User: Which surface of the target, a barstar family protein from Halomonas, does this nanobody cover?

Target sequence: MTSHSSSQALARFLADPAHGGVYRLTASRAEGFIEADGLDWHCLSVPHRWTRETLLDALAVSLAFPDYFGRNWDAAWDCLTELGWEAGRAQVILLPAAPADDTAMAIFLDLMREACDHWAVRGKTLAVLLVEEGSDARAEAEHISADSEVPAWLTALPHLPEVGLGEGD

Starting nanobody: QVQLVESGGGLVQPGGSLRLSCAASGFDLRYNMMTWVRQAPGKGPEWIAVIILPGIIYRTDSTKGRFTISRDNAKNTLYLQMTSLKPEDTALYYCAKIVSNKFPFEYRGPGTQVTVSS

Co-folded model of the target and the binder:
Amino acid sequence: MTSHSSSQALARFLADPAHGGVYRLTASRAEGFIEADGLDWHCLSVPHRWTRETLLDALAVSLAFPDYFGRNWDAAWDCLTELGWEAGRAQVILLPAAPADDTAMAIFLDLMREACDHWAVRGKTLAVLLVEEGSDARAEAEHISADSEVPAWLTALPHLPEVGLGEGD
Amino acid sequence: QVQLVESGGGLVQPGGSLRLSCAASGFDLRYNMMTWVRQAPGKGPEWIAVIILPGIIYRTDSTKGRFTISRDNAKNTLYLQMTSLKPEDTALYYCAKIVSNKFPFEYRGPGTQVTVSS
């Protein structure tokens, strides 16, 4: 029974290097991603909030940057453009929509867009998915006040397109 | 410092129930991809369930309907509610913070033993 056809549709979408990029999506759309063929996924971990330091550390840990990584944006660029890559496998970076230093996040997202473009012209897909809470009021009440202002960097991100064939719930 | 400490294991009869806890420190559990994993004697690790934000994004078929992953963000604690336990559920159960599908169990706790036996 092909009850997870939407997760395979996402993997097929990301198999096209032209679809690399930085997107937003809700957690419910990530269901089944764990078992999707043809992609490697990495989830960036945050202690409490996104800052320059926690973004750089999360990249280094999740993508196994070398020990000599200098923990600055230029060093991160070098590592992102030198990733080891299995042929035919898209690379997907997932990060939660946690509270963030807006300046650091904007710089990070610009860097990631450039990295996605770098790999796309080389025929390889890099995608960065910012995972946000859906309409689950319970999760929202625990860490994000109802009055929190939505940052410009989040609203500027395109949603991951709905490209499934024969989608299940 | 990232730390995960599991508790709540023990000896239980078939058909019984247990709730495992995983206390997290050094990071905010809410904003990290978390999993429960079990390792039975002589077998490789098995993902039981994976959670990110409010969504459960994986459940293994063998425990679906019997085991429920959840969390309490205020206590920074992950839970595994286990019911209708069977002898084949005997294993070391541990929680992990997942950072990739290539090294999924690098950030794990020491685990808690669950033994299902008469």

Expert: It covers the target's strand from Asp40 to Cys43, the flanking loops carrying Ile34 and Pro47, and a patch around Pro96, Val131 and Glu133. Numbering is sequential along each chain, with no antibody scheme. All structures and binding effects here are computed predictions, not laboratory measurements.

User: Should replacing the binder's Arg30 with Gln, Ile52 with Pro and Asn101 with Leu be avoided?

Expert: Yes, predicted binding drops sharply. In the starting design, CDR3's Asn101 hydrogen-bonds to the backbone of target Trp41, Ile52 rests on target Val131, and Arg30 has no stable contact. The mutant has no reliable pose, so contacts cannot explain the loss. The start remains the current lead.

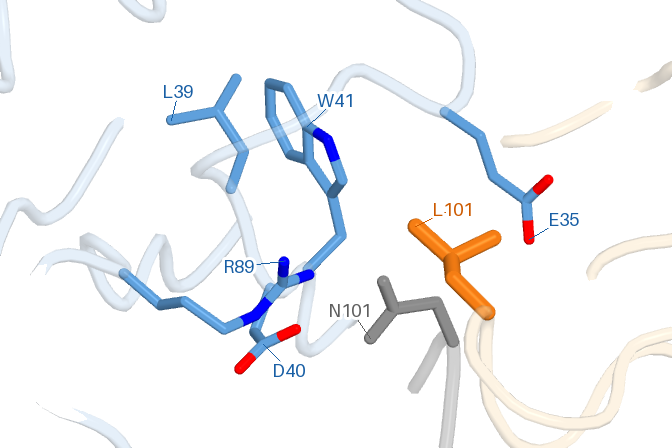
Asn101 to Leu, with the old side chain gray, the new orange, and target residues including Asp40 and Trp41 blue. Throughout, dashed lines are the polar contacts of just the one model drawn; the text goes by what most predictions agree on, which may be fewer bonds.

User: What do Asp28 to Lys, Pro54 to Gly and Ile57 to Asn do to affinity?

Expert: They reduce predicted affinity. Lys28 keeps the backbone hydrogen bond to target Pro47, but Gly54 loses target Glu133. In CDR2, Ile57 lies against target Ala30, Glu31 and Ile34 and bonds to Gly32's backbone, whereas Asn57 only grazes Glu31. Lost nonpolar packing may contribute, though no replacement is isolated.

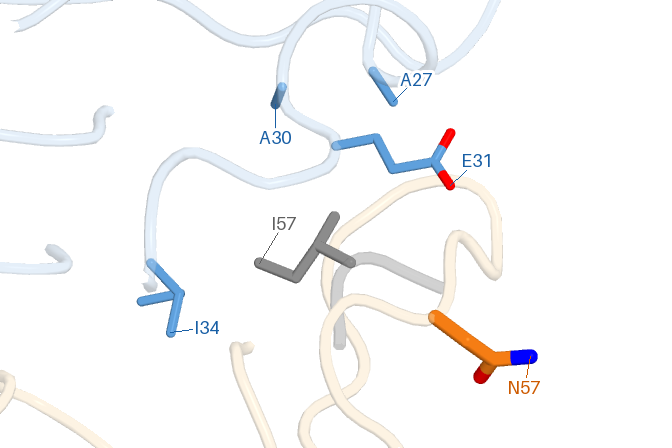
Ile57 to Asn, with target Ala30, Glu31 and Ile34.

User: Is the Ser100 to Tyr mutant worse at binding than the current lead?

Expert: Yes, it is predicted to be far worse. Ser100 in CDR3 fits against target His42, while tyrosine only brushes target Ser62, and neighbouring Asn101 loses its packing against target Asp40. The ring is probably too bulky to sit beside this strand.

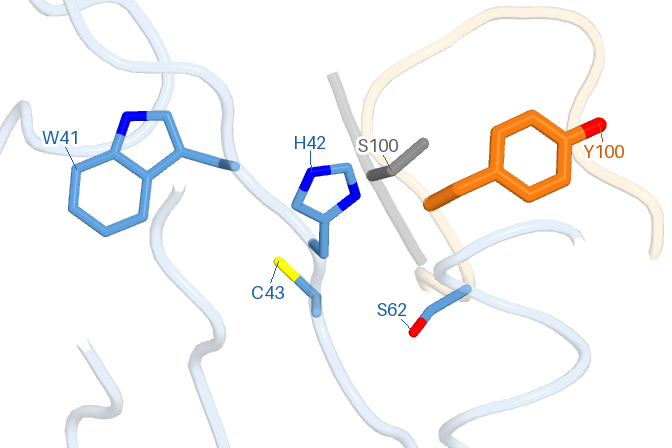
Ser100 to Tyr, with target His42 and Ser62.

User: Is complex formation favoured or disfavoured by Tyr58 to Arg?

Expert: Disfavoured, in the prediction. Tyr58 in CDR2 covers target Ile34 and Glu35. Arginine instead forms a salt bridge with target Glu31, and the binder's Met33 and Trp47 lose target Trp41. The charge pair apparently fails to repay the lost packing.

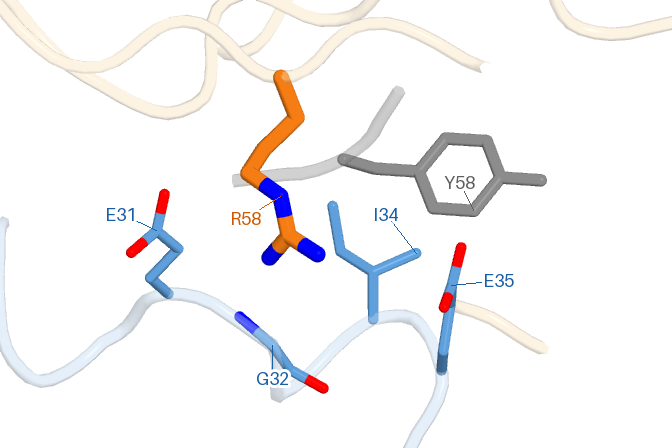
Tyr58 to Arg, with target Glu31, Ile34 and Glu35.

User: Should Tyr31 to Leu be avoided?

Expert: Not necessarily; predicted binding is about the same. Tyr31 in CDR1 touches target Val46, Pro96, Ala98 and Pro99. Leucine settles against target Val46, Pro47 and His48, gaining a backbone hydrogen bond to Val46 as the binder's Asp28 loses its own to Pro47. The exchange seems even, and the current lead keeps tyrosine.

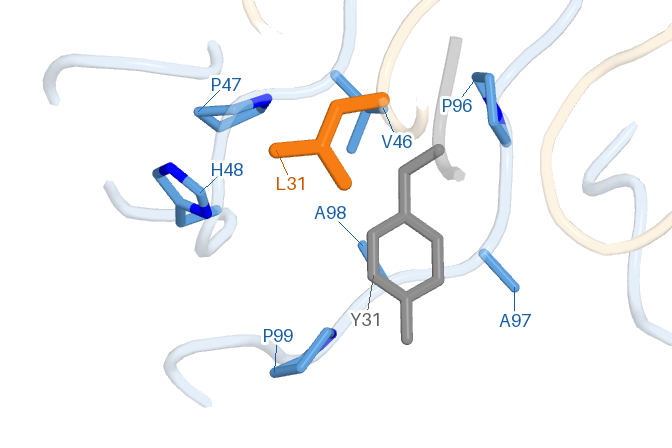
Tyr31 to Leu, with target Val46, Pro47, His48 and Pro99.

User: What do Leu53 to Met and Ser100 to Asp do to affinity?

Expert: They greatly reduce expected affinity. In the current lead, Leu53 sits on the target's Pro96 patch and Ser100 meets target His42. The mutant cannot be placed with confidence, leaving the cause unresolved.

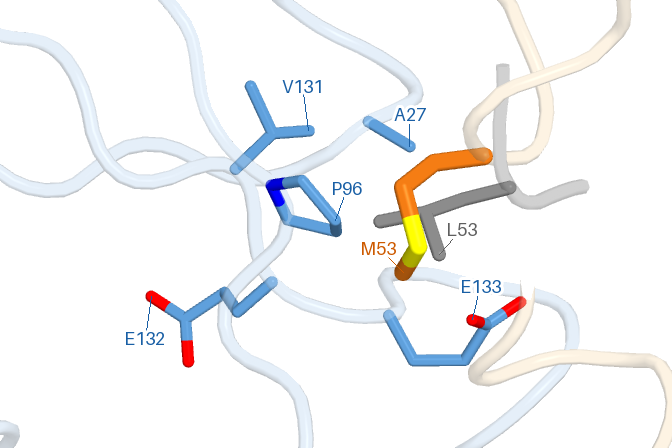
Leu53 to Met, with target Pro96, Val131 and Glu133.

User: Does the mutant with Met33 to Phe and Leu53 to Phe bind worse than the current lead?

Expert: No, it is predicted to bind better, and both replacements carry forward. In CDR1, position 33 keeps target Cys43 and trades Trp41 for Leu94. In CDR2, position 53 keeps target Pro96, Glu132 and Glu133 but loses Val131. The binder's Asp28 also gains a hydrogen bond to target His48. Rigid rings may fill these partly nonpolar surfaces better, though neither can be credited alone.

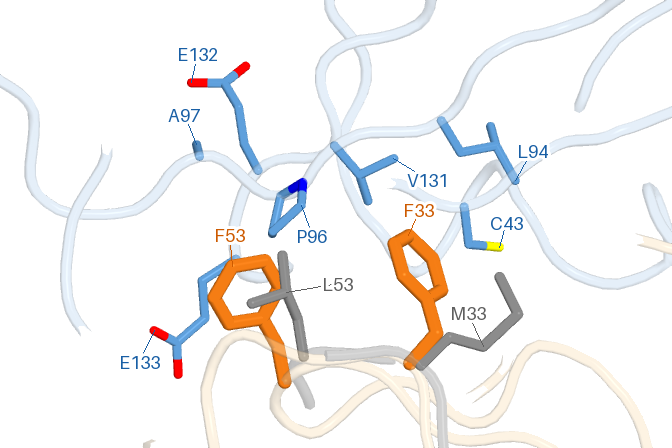
Met33 to Phe and Leu53 to Phe, with target Cys43, Leu94, Pro96 and Glu133.

User: Is complex formation favoured or disfavoured by Phe103 to Ile?

Expert: Neither; modelled formation is essentially unaffected. Phe103 in CDR3 only skims target Ala64, and isoleucine makes no lasting contact, so little seems at stake. The current lead keeps phenylalanine.

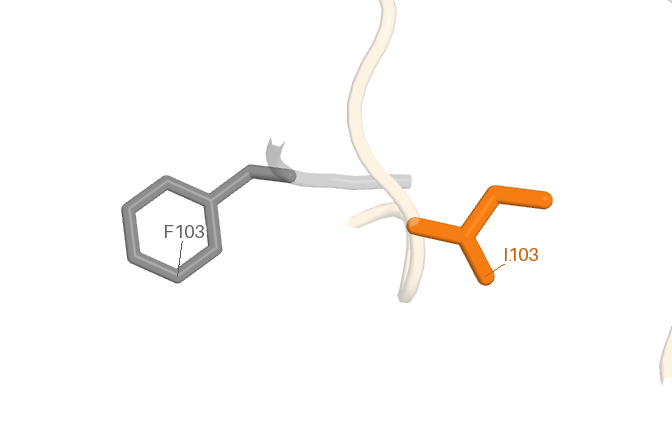
Phe103 to Ile, with the old binder overlaid on the new pose and no target residue near enough to draw.

User: Should Ile52 to Thr with Phe53 to His be avoided?

Expert: Yes, computed binding drops. Position 52 makes only glancing contact either way. His53 retains target Glu133 but gives up Pro96 and Glu132, and the binder's Arg30 loses a salt bridge to Glu133. The smaller, more polar pair may cover this patch less well.

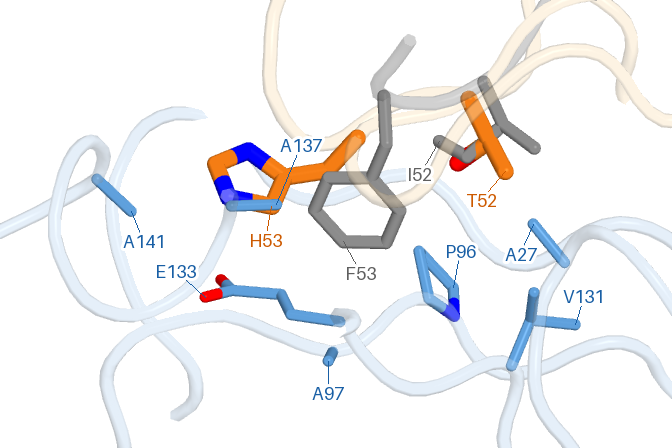
Ile52 to Thr and Phe53 to His, with target Pro96, Val131 and Glu133.

User: What do Ile57 to Lys and Ser100 to Glu do to affinity?

Expert: They cut predicted affinity severely. Lys57 loses isoleucine's hold on target Ala30, Gly32 and Ile34, while position 100 leaves target His42 to hydrogen-bond with Cys43's backbone. The whole binder shifts, suggesting that at least one long, charged side chain fits poorly.

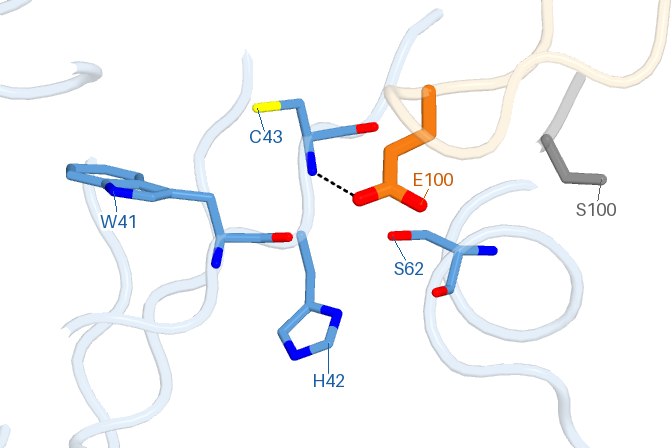
Ser100 to Glu, with target His42 and Cys43 and the old binder overlaid on the new pose.

User: Is the Phe53 to Arg mutant worse at binding than the current lead?

Expert: Yes, it is predicted to be worse. Arginine forms a salt bridge with target Glu133 and a hydrogen bond to Ala97's backbone, but loses the ring's contacts with Pro96 and Glu132. Despite the nearby acidic residues, nonpolar coverage appears to matter more.

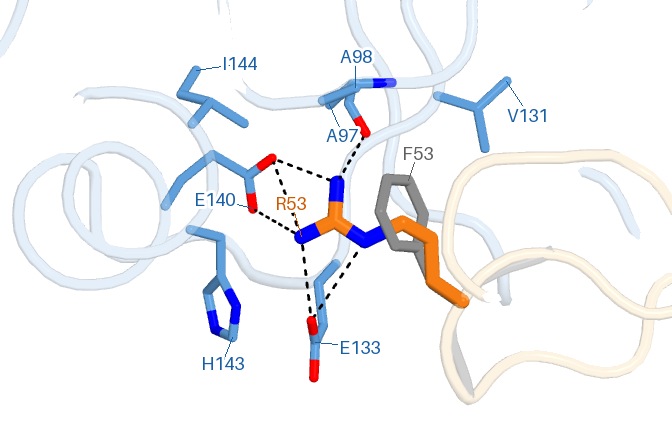
Phe53 to Arg, with target Ala97 and Glu133.

User: Is complex formation favoured or disfavoured by Ile57 to Asp with Asn101 to Arg?

Expert: It is predicted to be disfavoured. Asp57 gives up target Ala30, Gly32 and Ile34, just reaching Glu31. Arg101 gains salt bridges to target Asp40 and Glu86, but loses the hydrogen bond to Leu39's backbone and approaches the target's like-charged Arg89. Either replacement could be responsible.

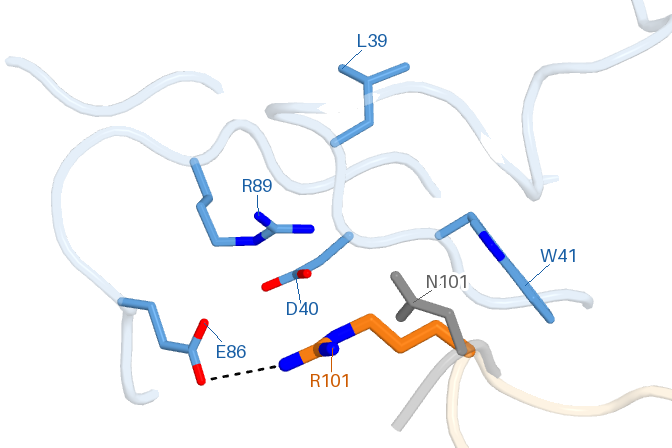
Asn101 to Arg, with target Asp40, Glu86 and Arg89.

User: Should Tyr31 to Thr with Tyr58 to Lys be avoided?

Expert: Yes, modelled binding falls steeply. Position 31 leaves target Ala98 and Pro99 for Val46, while Lys58 pairs with target Glu35 but loses Ile34. The pose moves, and the binder's Phe27 and Asp28 release target Pro47. Uncovering Ile34 echoes the Arg58 mutant, although Thr31 may contribute.

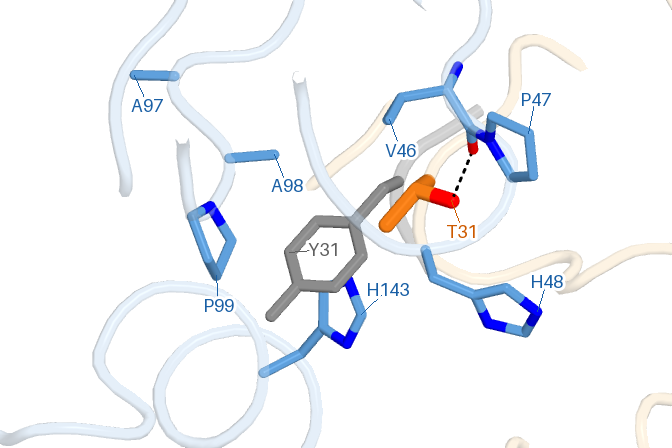
Tyr31 to Thr, with target Val46, Ala98 and Pro99.

User: What do Phe33 to Met, Ile98 to Val and Ser100 to Asn do to affinity?

Expert: They lower computed affinity. Met33 keeps target Cys43 and Leu94 and adds Trp41, which position 98 touches before and after. Asn100 has only faint contact with target His42 and its neighbours. That fits a preference for serine, but the effects cannot be separated.

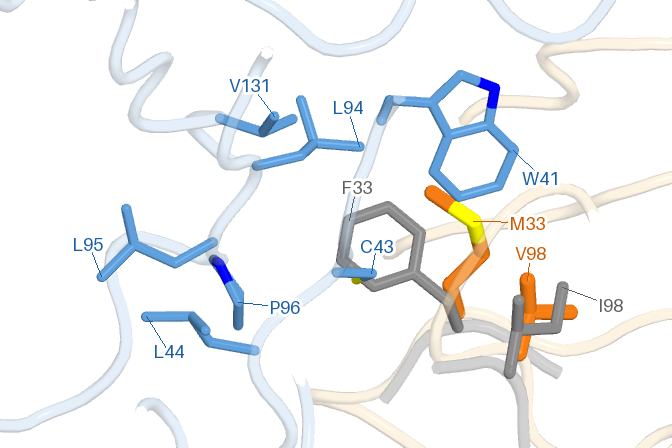
Phe33 to Met and Ile98 to Val, with target Trp41, Cys43 and Leu94.

User: Is the Gly55 to Ser mutant worse at binding than the current lead?

Expert: No, it is predicted to be better and becomes the current lead. Glycine in CDR2 hardly reaches target Ala27, whereas serine nestles against it, plausibly filling a small gap. The binder's Phe33 also gains target Val131, though Arg59 loses its salt bridge to target Glu31.

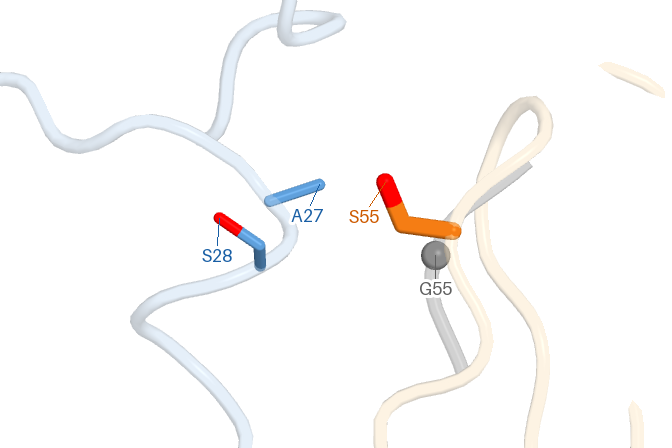
Gly55 to Ser, with target Ala27 and Ser28.

User: Is complex formation favoured or disfavoured by Asn32 to Gly, Lys97 to Asp and Ile98 to Phe?

Expert: Favoured, as modelled, and all three carry forward. Gly32 loses a hydrogen bond to target Val46, and Asp97 loses contact with target Ser45. Phe98 keeps target Cys43 and exchanges Trp41 for Ile34. The binder's Phe27, Tyr31 and Phe33 gain packing along target Leu44 to Val46. The new ring or a closer-fitting CDR1 could explain the gain.

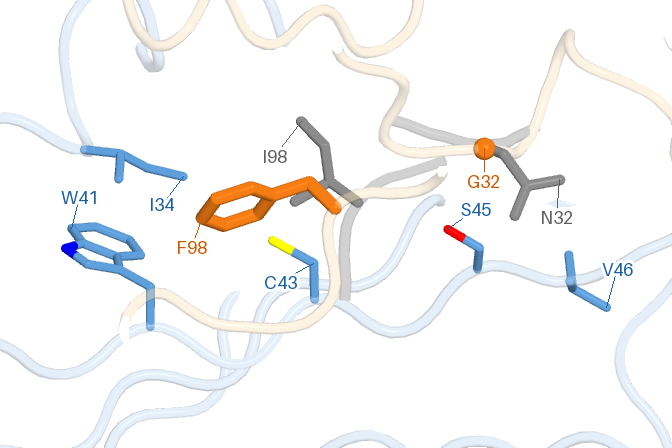
Ile98 to Phe and Asn32 to Gly, with target Ile34, Cys43, Ser45 and Val46.

User: Which design is best overall?

Expert: The one combining Asn32 to Gly, Met33 to Phe, Leu53 to Phe, Gly55 to Ser, Lys97 to Asp and Ile98 to Phe. It is predicted to bind far better than the start, with a confidently modelled interface.

Final nanobody: QVQLVESGGGLVQPGGSLRLSCAASGFDLRYGFMTWVRQAPGKGPEWIAVIIFPSIIYRTDSTKGRFTISRDNAKNTLYLQMTSLKPEDTALYYCADFVSNKFPFEYRGPGTQVTVSS

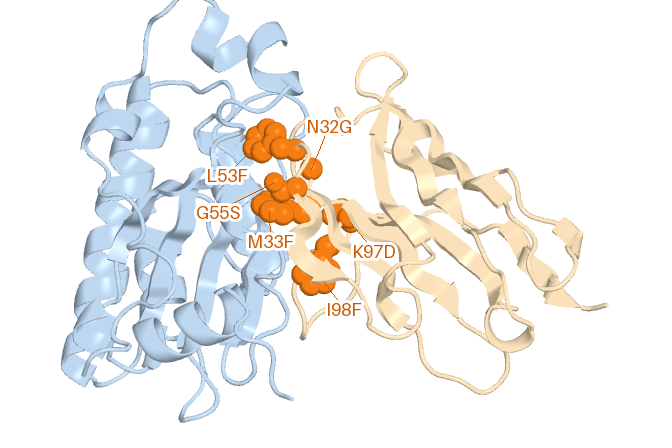
The final complex, with the target pale blue, the binder pale orange and side chains that differ from the start as orange spheres.

User: What does this target want from a binder?

Expert: The predictions favour nonpolar packing around backbone hydrogen bonds, such as those from the binder's Val99 and Asn101 to target Cys43 and Trp41. The best design puts Phe33 on target Cys43 and Leu94, Phe53 on target Pro96, and Phe98 on target Ile34, although each ring arrives alongside other replacements. Hydrophobic Ile57 and aromatic Tyr58 also cover that Ile34.

Small polar side chains are favoured elsewhere: Ser55 beside target Ala27, and Ser100 and probably Asn101 along the target's strand. Binder positions 31 and 103 tolerate leucine and isoleucine, respectively. The predictions argue against bulk at 100, against trading packing for salt bridges at 53 or 58 and, from combined mutants only, against polar or charged residues at 57.